Side-chain replacements in a nanobody against a putative endonuclease

The target was a putative endonuclease from the Rhizobium/Agrobacterium group, possibly a single domain of the full protein.

Target sequence: MKGYVYILASKRNGTLYTGVTSDLPGRLFEHQNELTPGFTSRYGVKTLVWFDEYDLVTTAITREKTIKKWPRQWKLNLIEENNPEWEDISWHLMGL

The modelled site combined a strand from V49 to Y54, helical residues including L78, E81, N82, W91 and H92, and loop residues including N83, E87 and I89. The binder was a 122-residue nanobody (VHH) with antigen-binding loops CDR1, CDR2 and CDR3, numbered sequentially rather than by an antibody scheme.

Starting design: QVQLQESGGGLVQPGGSLRLSCAASGFHFSNIYMSWVRQAPGEGREWVSRISMRGDVTYYADSVKGRFTIARDNVKNTLYLLMDSLKSDDTAVYYCARETYGRIPEDGYDYWGQGTQVTVSS

Backbone model:
């Protein structure tokens, strides 16, 4: 089963959320529509600014745990390396 | 400055094999999806294959499934396309393309190489 690690942001250099899922389109829909109570709904963290795919969801879980422990600046660097404008990249999900 | 340089094309007989390479520089290669796209004479661009950042997940157009293999080496910043069982229909210029982060361009790629010619003829 494939897995995804992703980062949501409230805005450029805003509040970040790191997540993992086997269904990124579905999970993103939930975050964007605030369907599940929690961190992202309380702080309006909805914009997909980074993600990657993993052949196994267990590998994605390990990676997500690693990224969650990073200093904030490392997460900012990861996003800004190839998305310096913090654009919503949810359109990339069309190629899944 | 983003640069993509394809190589490895050439003239081969039907049933032959080629390995294309794309040397990348000027961006964080391991942190972006990459694709191969081809253009035959007189035709539009045709997407061929796509690969995830770590290389874990690959996608292929139906026309090349089982014959082509996309790979990447994130240490050498190089994208590959291994082409087996080549047919005359595979004759095209092959481009390495970087997926865009930004405003949605019409085709989803913001940087392209100059291309490498693959010609399959008897």
């Amino acid at each position: 089963m494939k897995g995804y690690v992703y980062i949501l942001a409230s805005k450029r250099n805003g509040t970040l959320y790191t997540g993992v899922t086997s269904d990124l389109p579905g999970r993103l829909f939930e975050h964007q529509n605030e369907l599940t109570p929690g961190f992202t709904s309380r702080y309006g963290v909805k914009t997909l600014v980074w993600f990657d795919e993993y052949d196994l969801v267990t590998t994605a879980i390990t990676r997500e745990k690693t990224i969650k422990k990073w200093p904030r600046q490392w997460k900012l660097n990861l996003i800004e390396e190839n998305n310096p404008e913090w654009e919503d990249i949810s359109w990339h999900l069309m190629g899944l | 400055q983003v640069q993509l340089q394809e190589s490895g094309g050439g003239l081969v007989q039907p049933g032959g094999s080629l390995r294309l390479s794309c040397a990348a520089s000027g961006f964080h290669f391991s942190n972006i999806y990459m694709s191969w796209v081809r253009q035959a004479p007189g035709e539009g661009r045709e997407w061929v294959s796509r690969i995830s950042m770590r290389g874990d997940v690959t996608y292929y157009a139906d026309s090349v499934k089982g014959r082509f293999t996309i790979a990447r080496d994130n240490v050498k910043n190089t994208l590959y396309l291994l082409m087996d069982s080549l047919k005359s229909d595979d004759t095209a210029v092959y481009y390495c393309a970087r997926e865009t982060y930004g405003r949605i361009p019409e085709d989803g790629y913001d940087y392209w190489g100059q291309g490498t010619q693959v010609t399959v003829s008897s």

Each round altered the parent, meaning the best design up to that point. All structures and outcomes came from computation, and none was measured experimentally.

Round 1. The CDR2 replacement D56G underperformed the starting design in silico. D56 had rested against target Y54, whereas the variant could not be placed reliably on the target. Glycine may have cost that packing or made the loop too flexible.

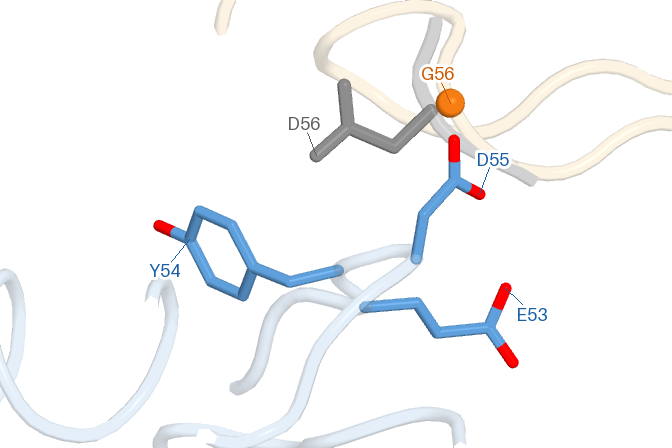
D56G near target E53, Y54 and D55, with the old side chain in gray, the new in orange and target residues in blue. Dashes in these pictures mark polar contacts in a single prediction; the description keeps to bonds found in a majority of the models.

Round 2. E99H, in CDR3, was predicted to weaken binding. The glutamate had packed against target H92 and hydrogen-bonded to it, and no dependable complex emerged with histidine. A carboxylate was plausibly the better partner for the target's imidazole ring.

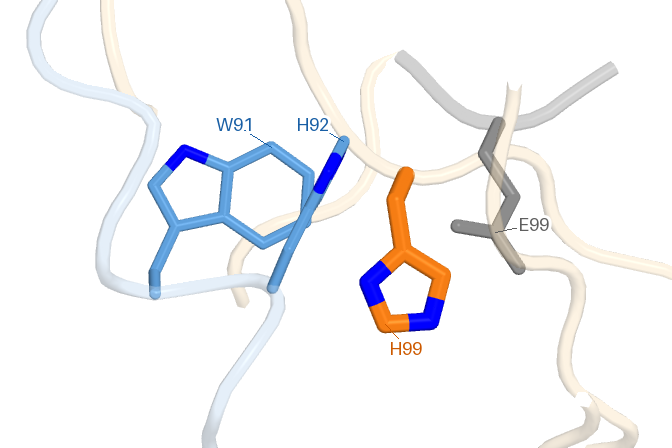
E99H beside target W91 and H92.

Round 3. R103E, also in CDR3, gave a poorer predicted binder. R103 had only grazed target E87, and the variant's binding mode was uncertain. Reversing the charge near this acidic residue may have introduced repulsion.

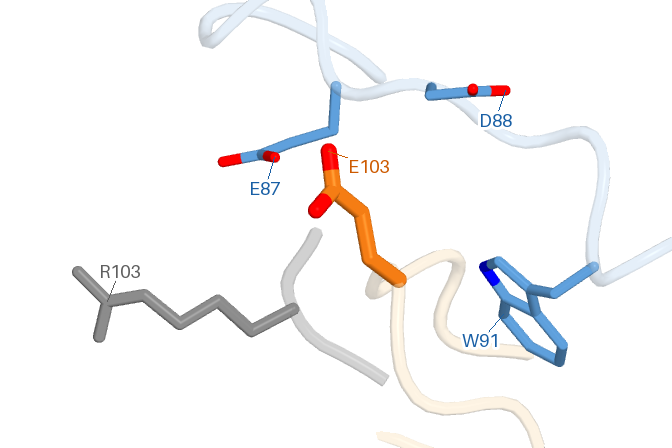
R103E overlaid on the parent's pose, with target E87, D88 and W91.

Round 4. The CDR3 replacement T100D was inferior by the score. T100 had lain against target W91 while its backbone hydrogen-bonded to target H92. The variant lacked a well-defined pose, perhaps because a charged group was costly to shield from water beside tryptophan.

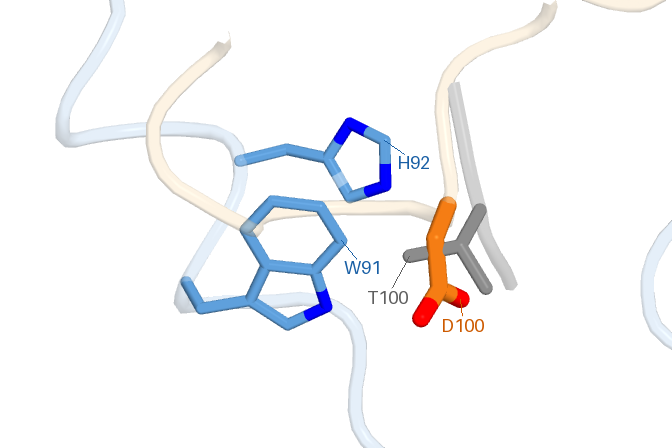
T100D overlaid on the parent's pose, with target W91 and H92.

Round 5. S52I, in CDR2, was predicted to be deleterious. The serine had made only marginal contact with target D52 and E53, and the variant could not be positioned with confidence. A branched, nonpolar side chain may have fitted poorly against this acidic stretch.

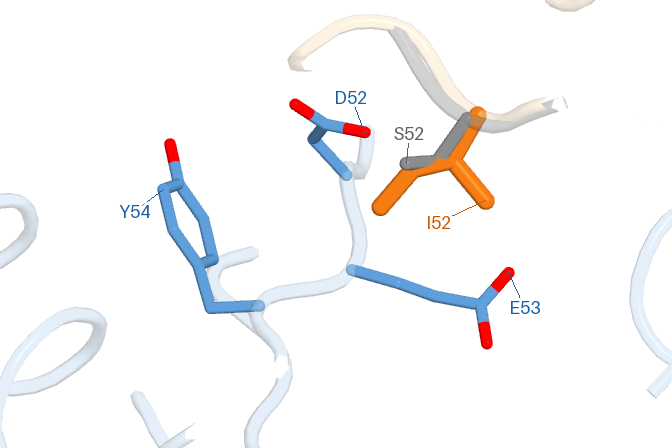
S52I superimposed on the parent's pose, near target D52, E53 and Y54.

Round 6. I32F in CDR1 and G108F in CDR3 together outperformed the parent in silico, and both were carried forward. I32 had packed against target N82, and the larger F32 reached E81 as well. F108 lay against target W91 and H92, where glycine had scarcely met W91. Elsewhere, binder H28 gained hydrogen bonds to target E81, binder N31 lost those to target W50 and the L78 backbone, and binder Y33 shifted its packing from target F51 to D52. Broader aromatic packing may have helped, but this round could not separate the replacements.

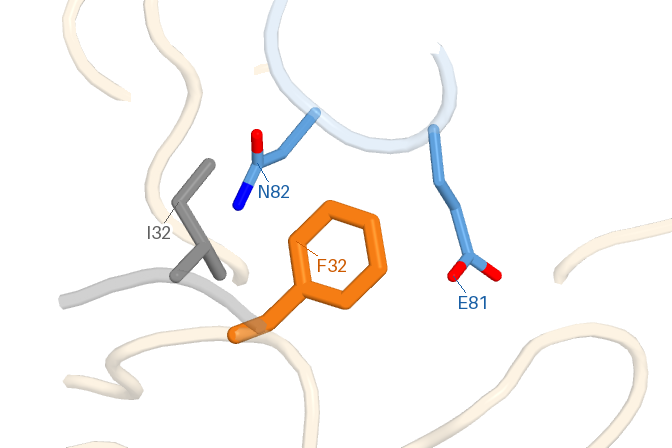
I32F beside target E81 and N82.

Round 7. Y101R, in CDR3, was predicted to weaken binding greatly. The tyrosine had nestled among target N82, N83, I89 and H92, with a main-chain hydrogen bond to the N82 backbone. No credible complex was obtained with arginine, whose flexible, charged side chain probably could not substitute for the ring.

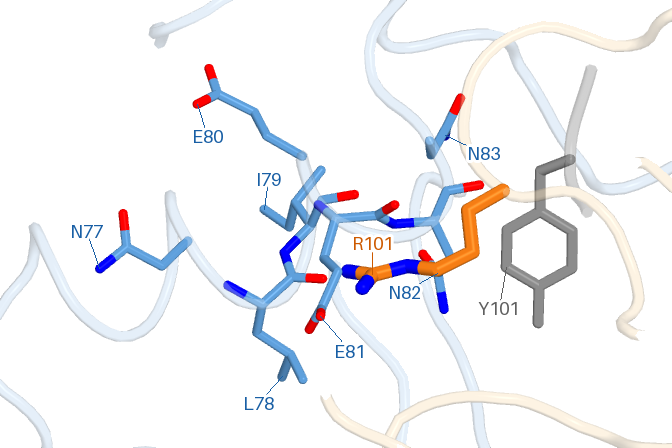
Y101R overlaid on the parent's pose, with target residues N77 to N83.

Round 8. The CDR1 replacement N31L underperformed in silico. N31 had touched target L78 and hydrogen-bonded to E81 and, through its own backbone, to N82. Leucine is similar in size but cannot form side-chain hydrogen bonds, which may explain the variant's uncertain placement.

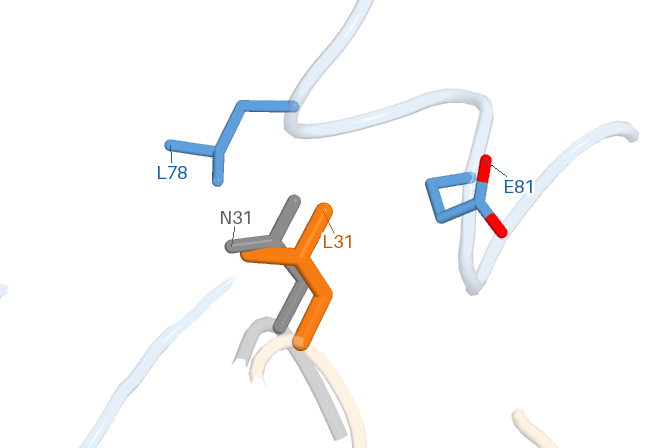
N31L near target L78 and E81.

Round 9. N31H in CDR1, combined with P105S in CDR3, was inferior by the score. H31 kept the hydrogen bonds to target E81 and N82 but packed against E81 instead of L78, and binder H28 lost its backbone bond to target E81. S105 gave up the proline's faint contact with target W91. Either replacement could have been responsible.

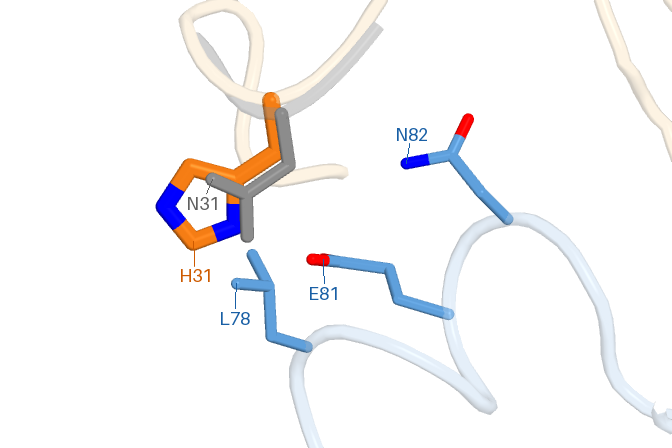
N31H with target L78, E81 and N82.

Round 10. F108M, in CDR3, was predicted to be neutral, and the parent was retained. Methionine preserved the packing against target H92 but not W91, suggesting that the ring's contact with W91 contributed little.

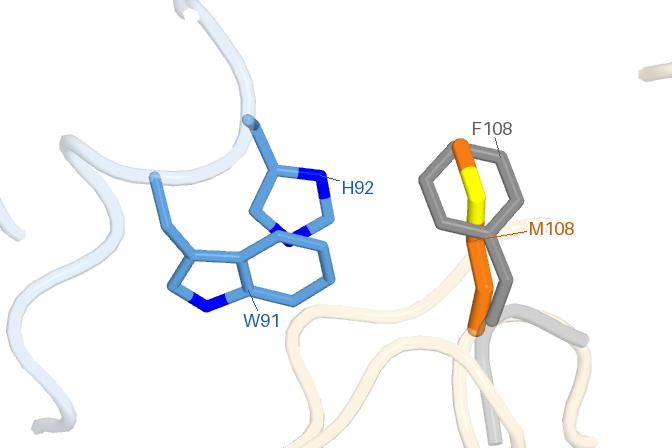
F108M beside target W91 and H92.

Round 11. Y101F, in CDR3, gave a better predicted binder, which became the parent. Phenylalanine kept the tyrosine's contacts, additionally reached target W50 and F51, and extended its backbone hydrogen bonding to N82. Removing the hydroxyl probably let the ring settle better among hydrophobic residues. The gain came although binder R103 lost a salt bridge to target E87 and binder R54 approached the like-charged target R63.

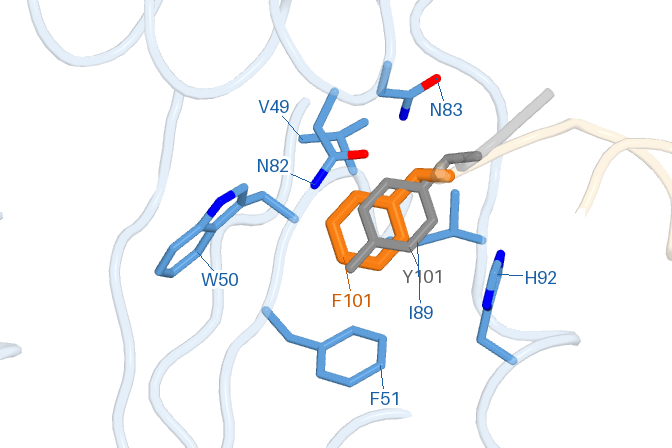
Y101F among target W50, F51, N82, N83, I89 and H92.

Round 12. R54V, in CDR2, was level with the parent by the score and was not adopted. Valine still packed against target Y54, removed the positive charge near R63 and added a backbone hydrogen bond to D52. Binder N31 regained its bonds to target W50 and L78, while binder Y33 lost its packing against target D52. These changes may have offset one another.

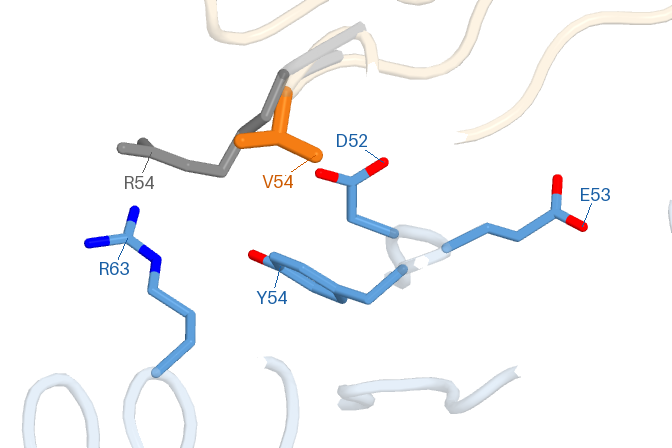
R54V near target D52, E53, Y54 and R63.

Round 13. The CDR1 replacement F32N was predicted to weaken binding. It traded the ring's packing against target E81 and N82 for a hydrogen bond to N82. Binder N31 gained bonds to target W50 and L78, but binder H28 lost its backbone bond to target E81, and binder Y33 its packing against target D52. The new polar contacts apparently did not compensate.

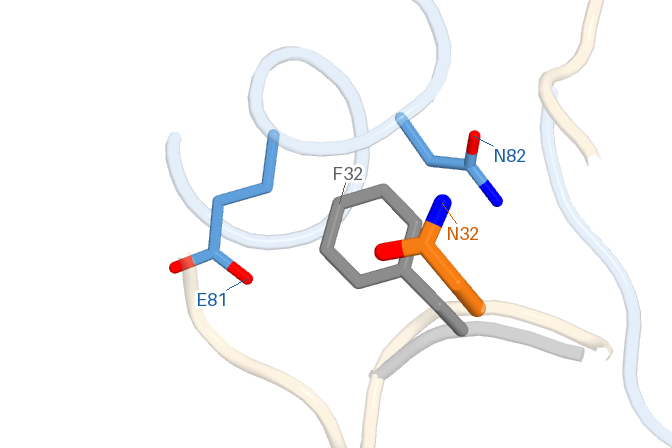
F32N beside target E81 and N82.

Round 14. N31Y in CDR1 with F101N in CDR3 produced a far poorer predicted binder. In the parent, N31 had hydrogen-bonded to target E81 and N82, and F101 had occupied the pocket lined by target W50, F51, I89 and H92. The variant had no reliable pose, and this round alone could not apportion the loss.

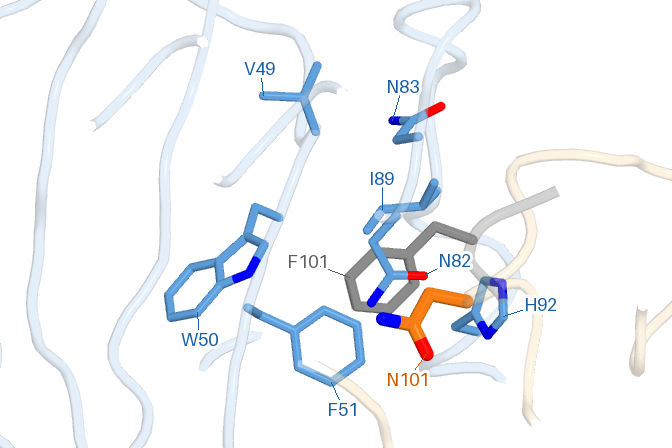
F101N in the double variant, overlaid on the parent's pose, with target W50, F51, N82, N83, I89 and H92.

Round 15. F32Y, in CDR1, was predicted to be strongly deleterious. F32 had lain against target E81 and N82, yet the added hydroxyl left no trustworthy model of the complex. Crowding was a possible cause, but the contacts did not explain so large an effect.

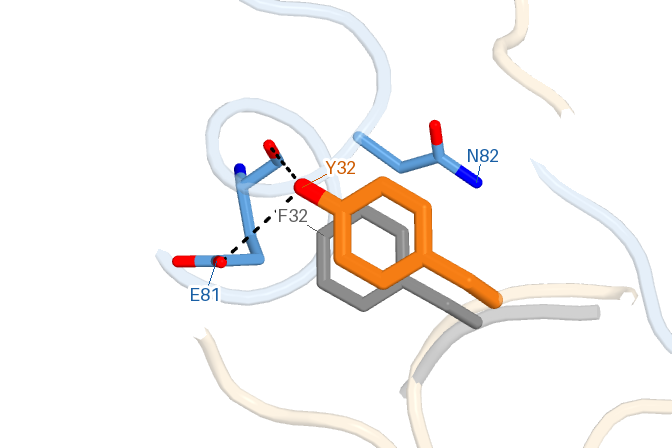
F32Y next to target E81 and N82.

Round 16. F101N alone was far inferior by the score. The variant could not be placed convincingly, probably because a small polar amide could not fill the phenylalanine's pocket. This CDR3 replacement was thus sufficient for a large loss without N31Y.

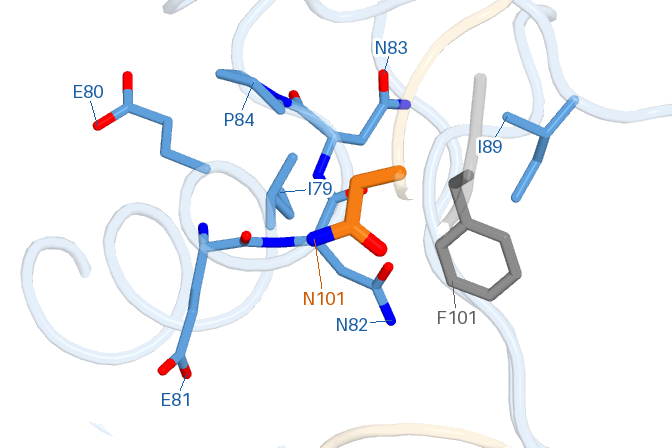
F101N superimposed on the parent's pose, with target residues I79 to P84 and I89.

Round 17. S52N, in CDR2, underperformed in silico. Where serine had only brushed the strand, asparagine hydrogen-bonded to the backbone of target E53. Binder Y33 gained a bond to target D52, and binder D56 and V57 gained contacts with target D55, although V57 lost its contact with target K2. These mostly favorable-looking changes did not account for the result.

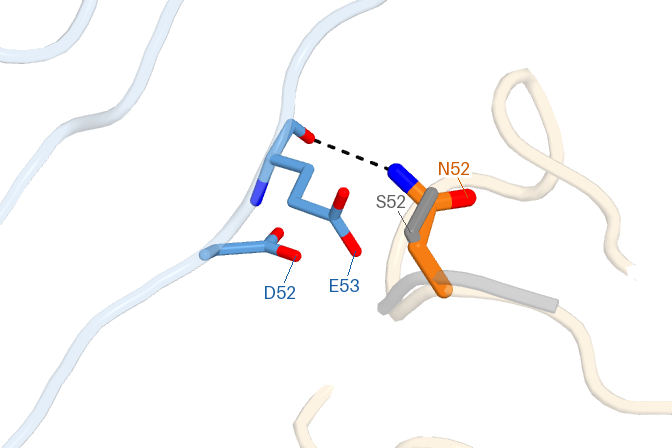
S52N beside target D52 and E53.

Round 18. F108G, which restored the starting residue in CDR3, was predicted to strengthen binding and was carried forward. Glycine gave up the packing against target W91 and H92 and made no lasting contact. However, binder Y33 gained a hydrogen bond to target D52, and the backbones of binder F101 and R103 gained bonds to target H92 and E87, respectively. F101 lost its packing against target N83 and part of its backbone bonding to N82. Removing the bulky side chain may have let CDR3 seat better.

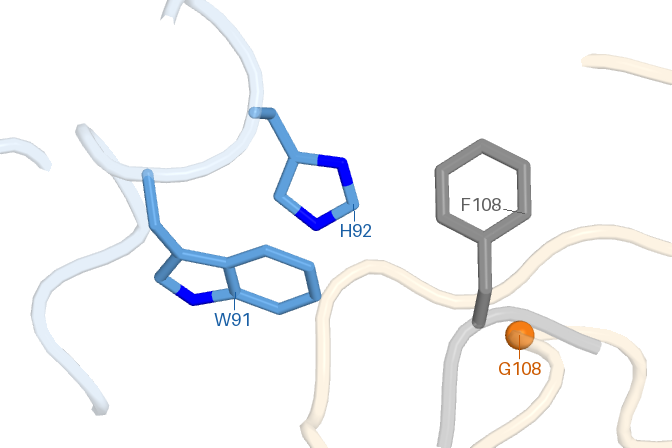
F108G near target W91 and H92.

Round 19. The CDR3 replacement R103N gave a poorer predicted binder. In this parent, R103 packed against target E87 and W91 and held E87 through a salt bridge and a backbone hydrogen bond. Asparagine still touched and hydrogen-bonded to E87, but lacked the charge pairing and the reach to W91, which probably explained the decline. Binder F101 recovered its earlier contacts with target N82 and N83, while binder Y33 lost its bond to target D52.

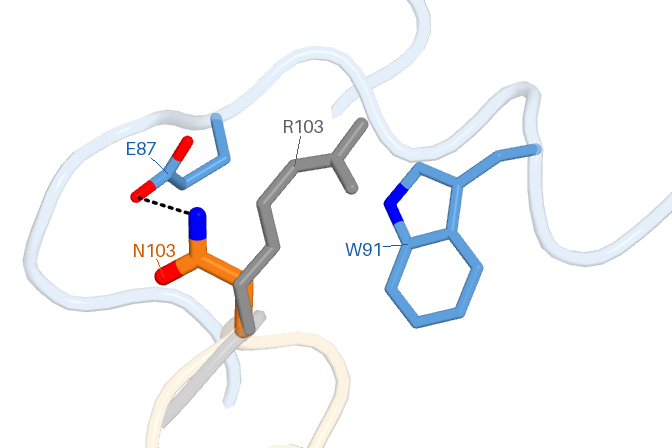
R103N beside target E87 and W91.

The best design overall was that of round 18, which differed from the start by I32F and Y101F. It was far superior to the starting design by the score, and its interface was predicted with confidence.

Final design: QVQLQESGGGLVQPGGSLRLSCAASGFHFSNFYMSWVRQAPGEGREWVSRISMRGDVTYYADSVKGRFTIARDNVKNTLYLLMDSLKSDDTAVYYCARETFGRIPEDGYDYWGQGTQVTVSS

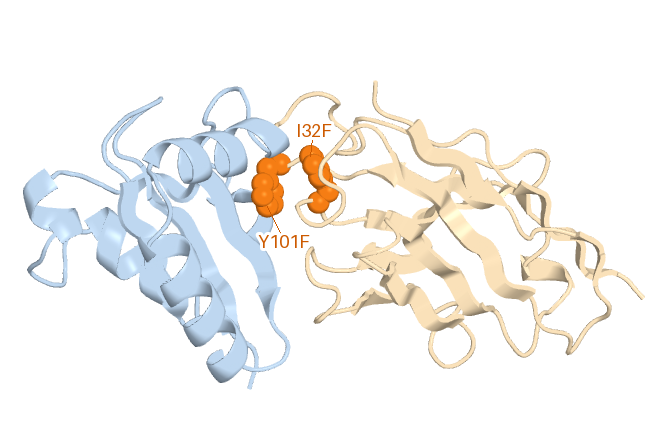
The whole final complex, with the target in pale blue, the binder in pale orange and the side chains that differ from the start as orange spheres.

The predictions favored phenylalanine at binder position 101, among target W50, F51, I89 and H92, and at position 32, against target E81 and N82, although I32F was never tested alone. Tyrosine and asparagine were inferior at both positions, as was arginine at 101. Around these rings, the preferred binder residues were N31 for hydrogen bonding to target E81 and N82, and a long, positively charged R103 beside target E87. Binder Y33, M53, V57 and Y59 lined the target strand but were not varied.

The predictions also favored small binder residues at 52 (serine) and 108 (glycine), even where larger ones added contacts. They tolerated valine at 54 and argued against D56G, E99H and T100D.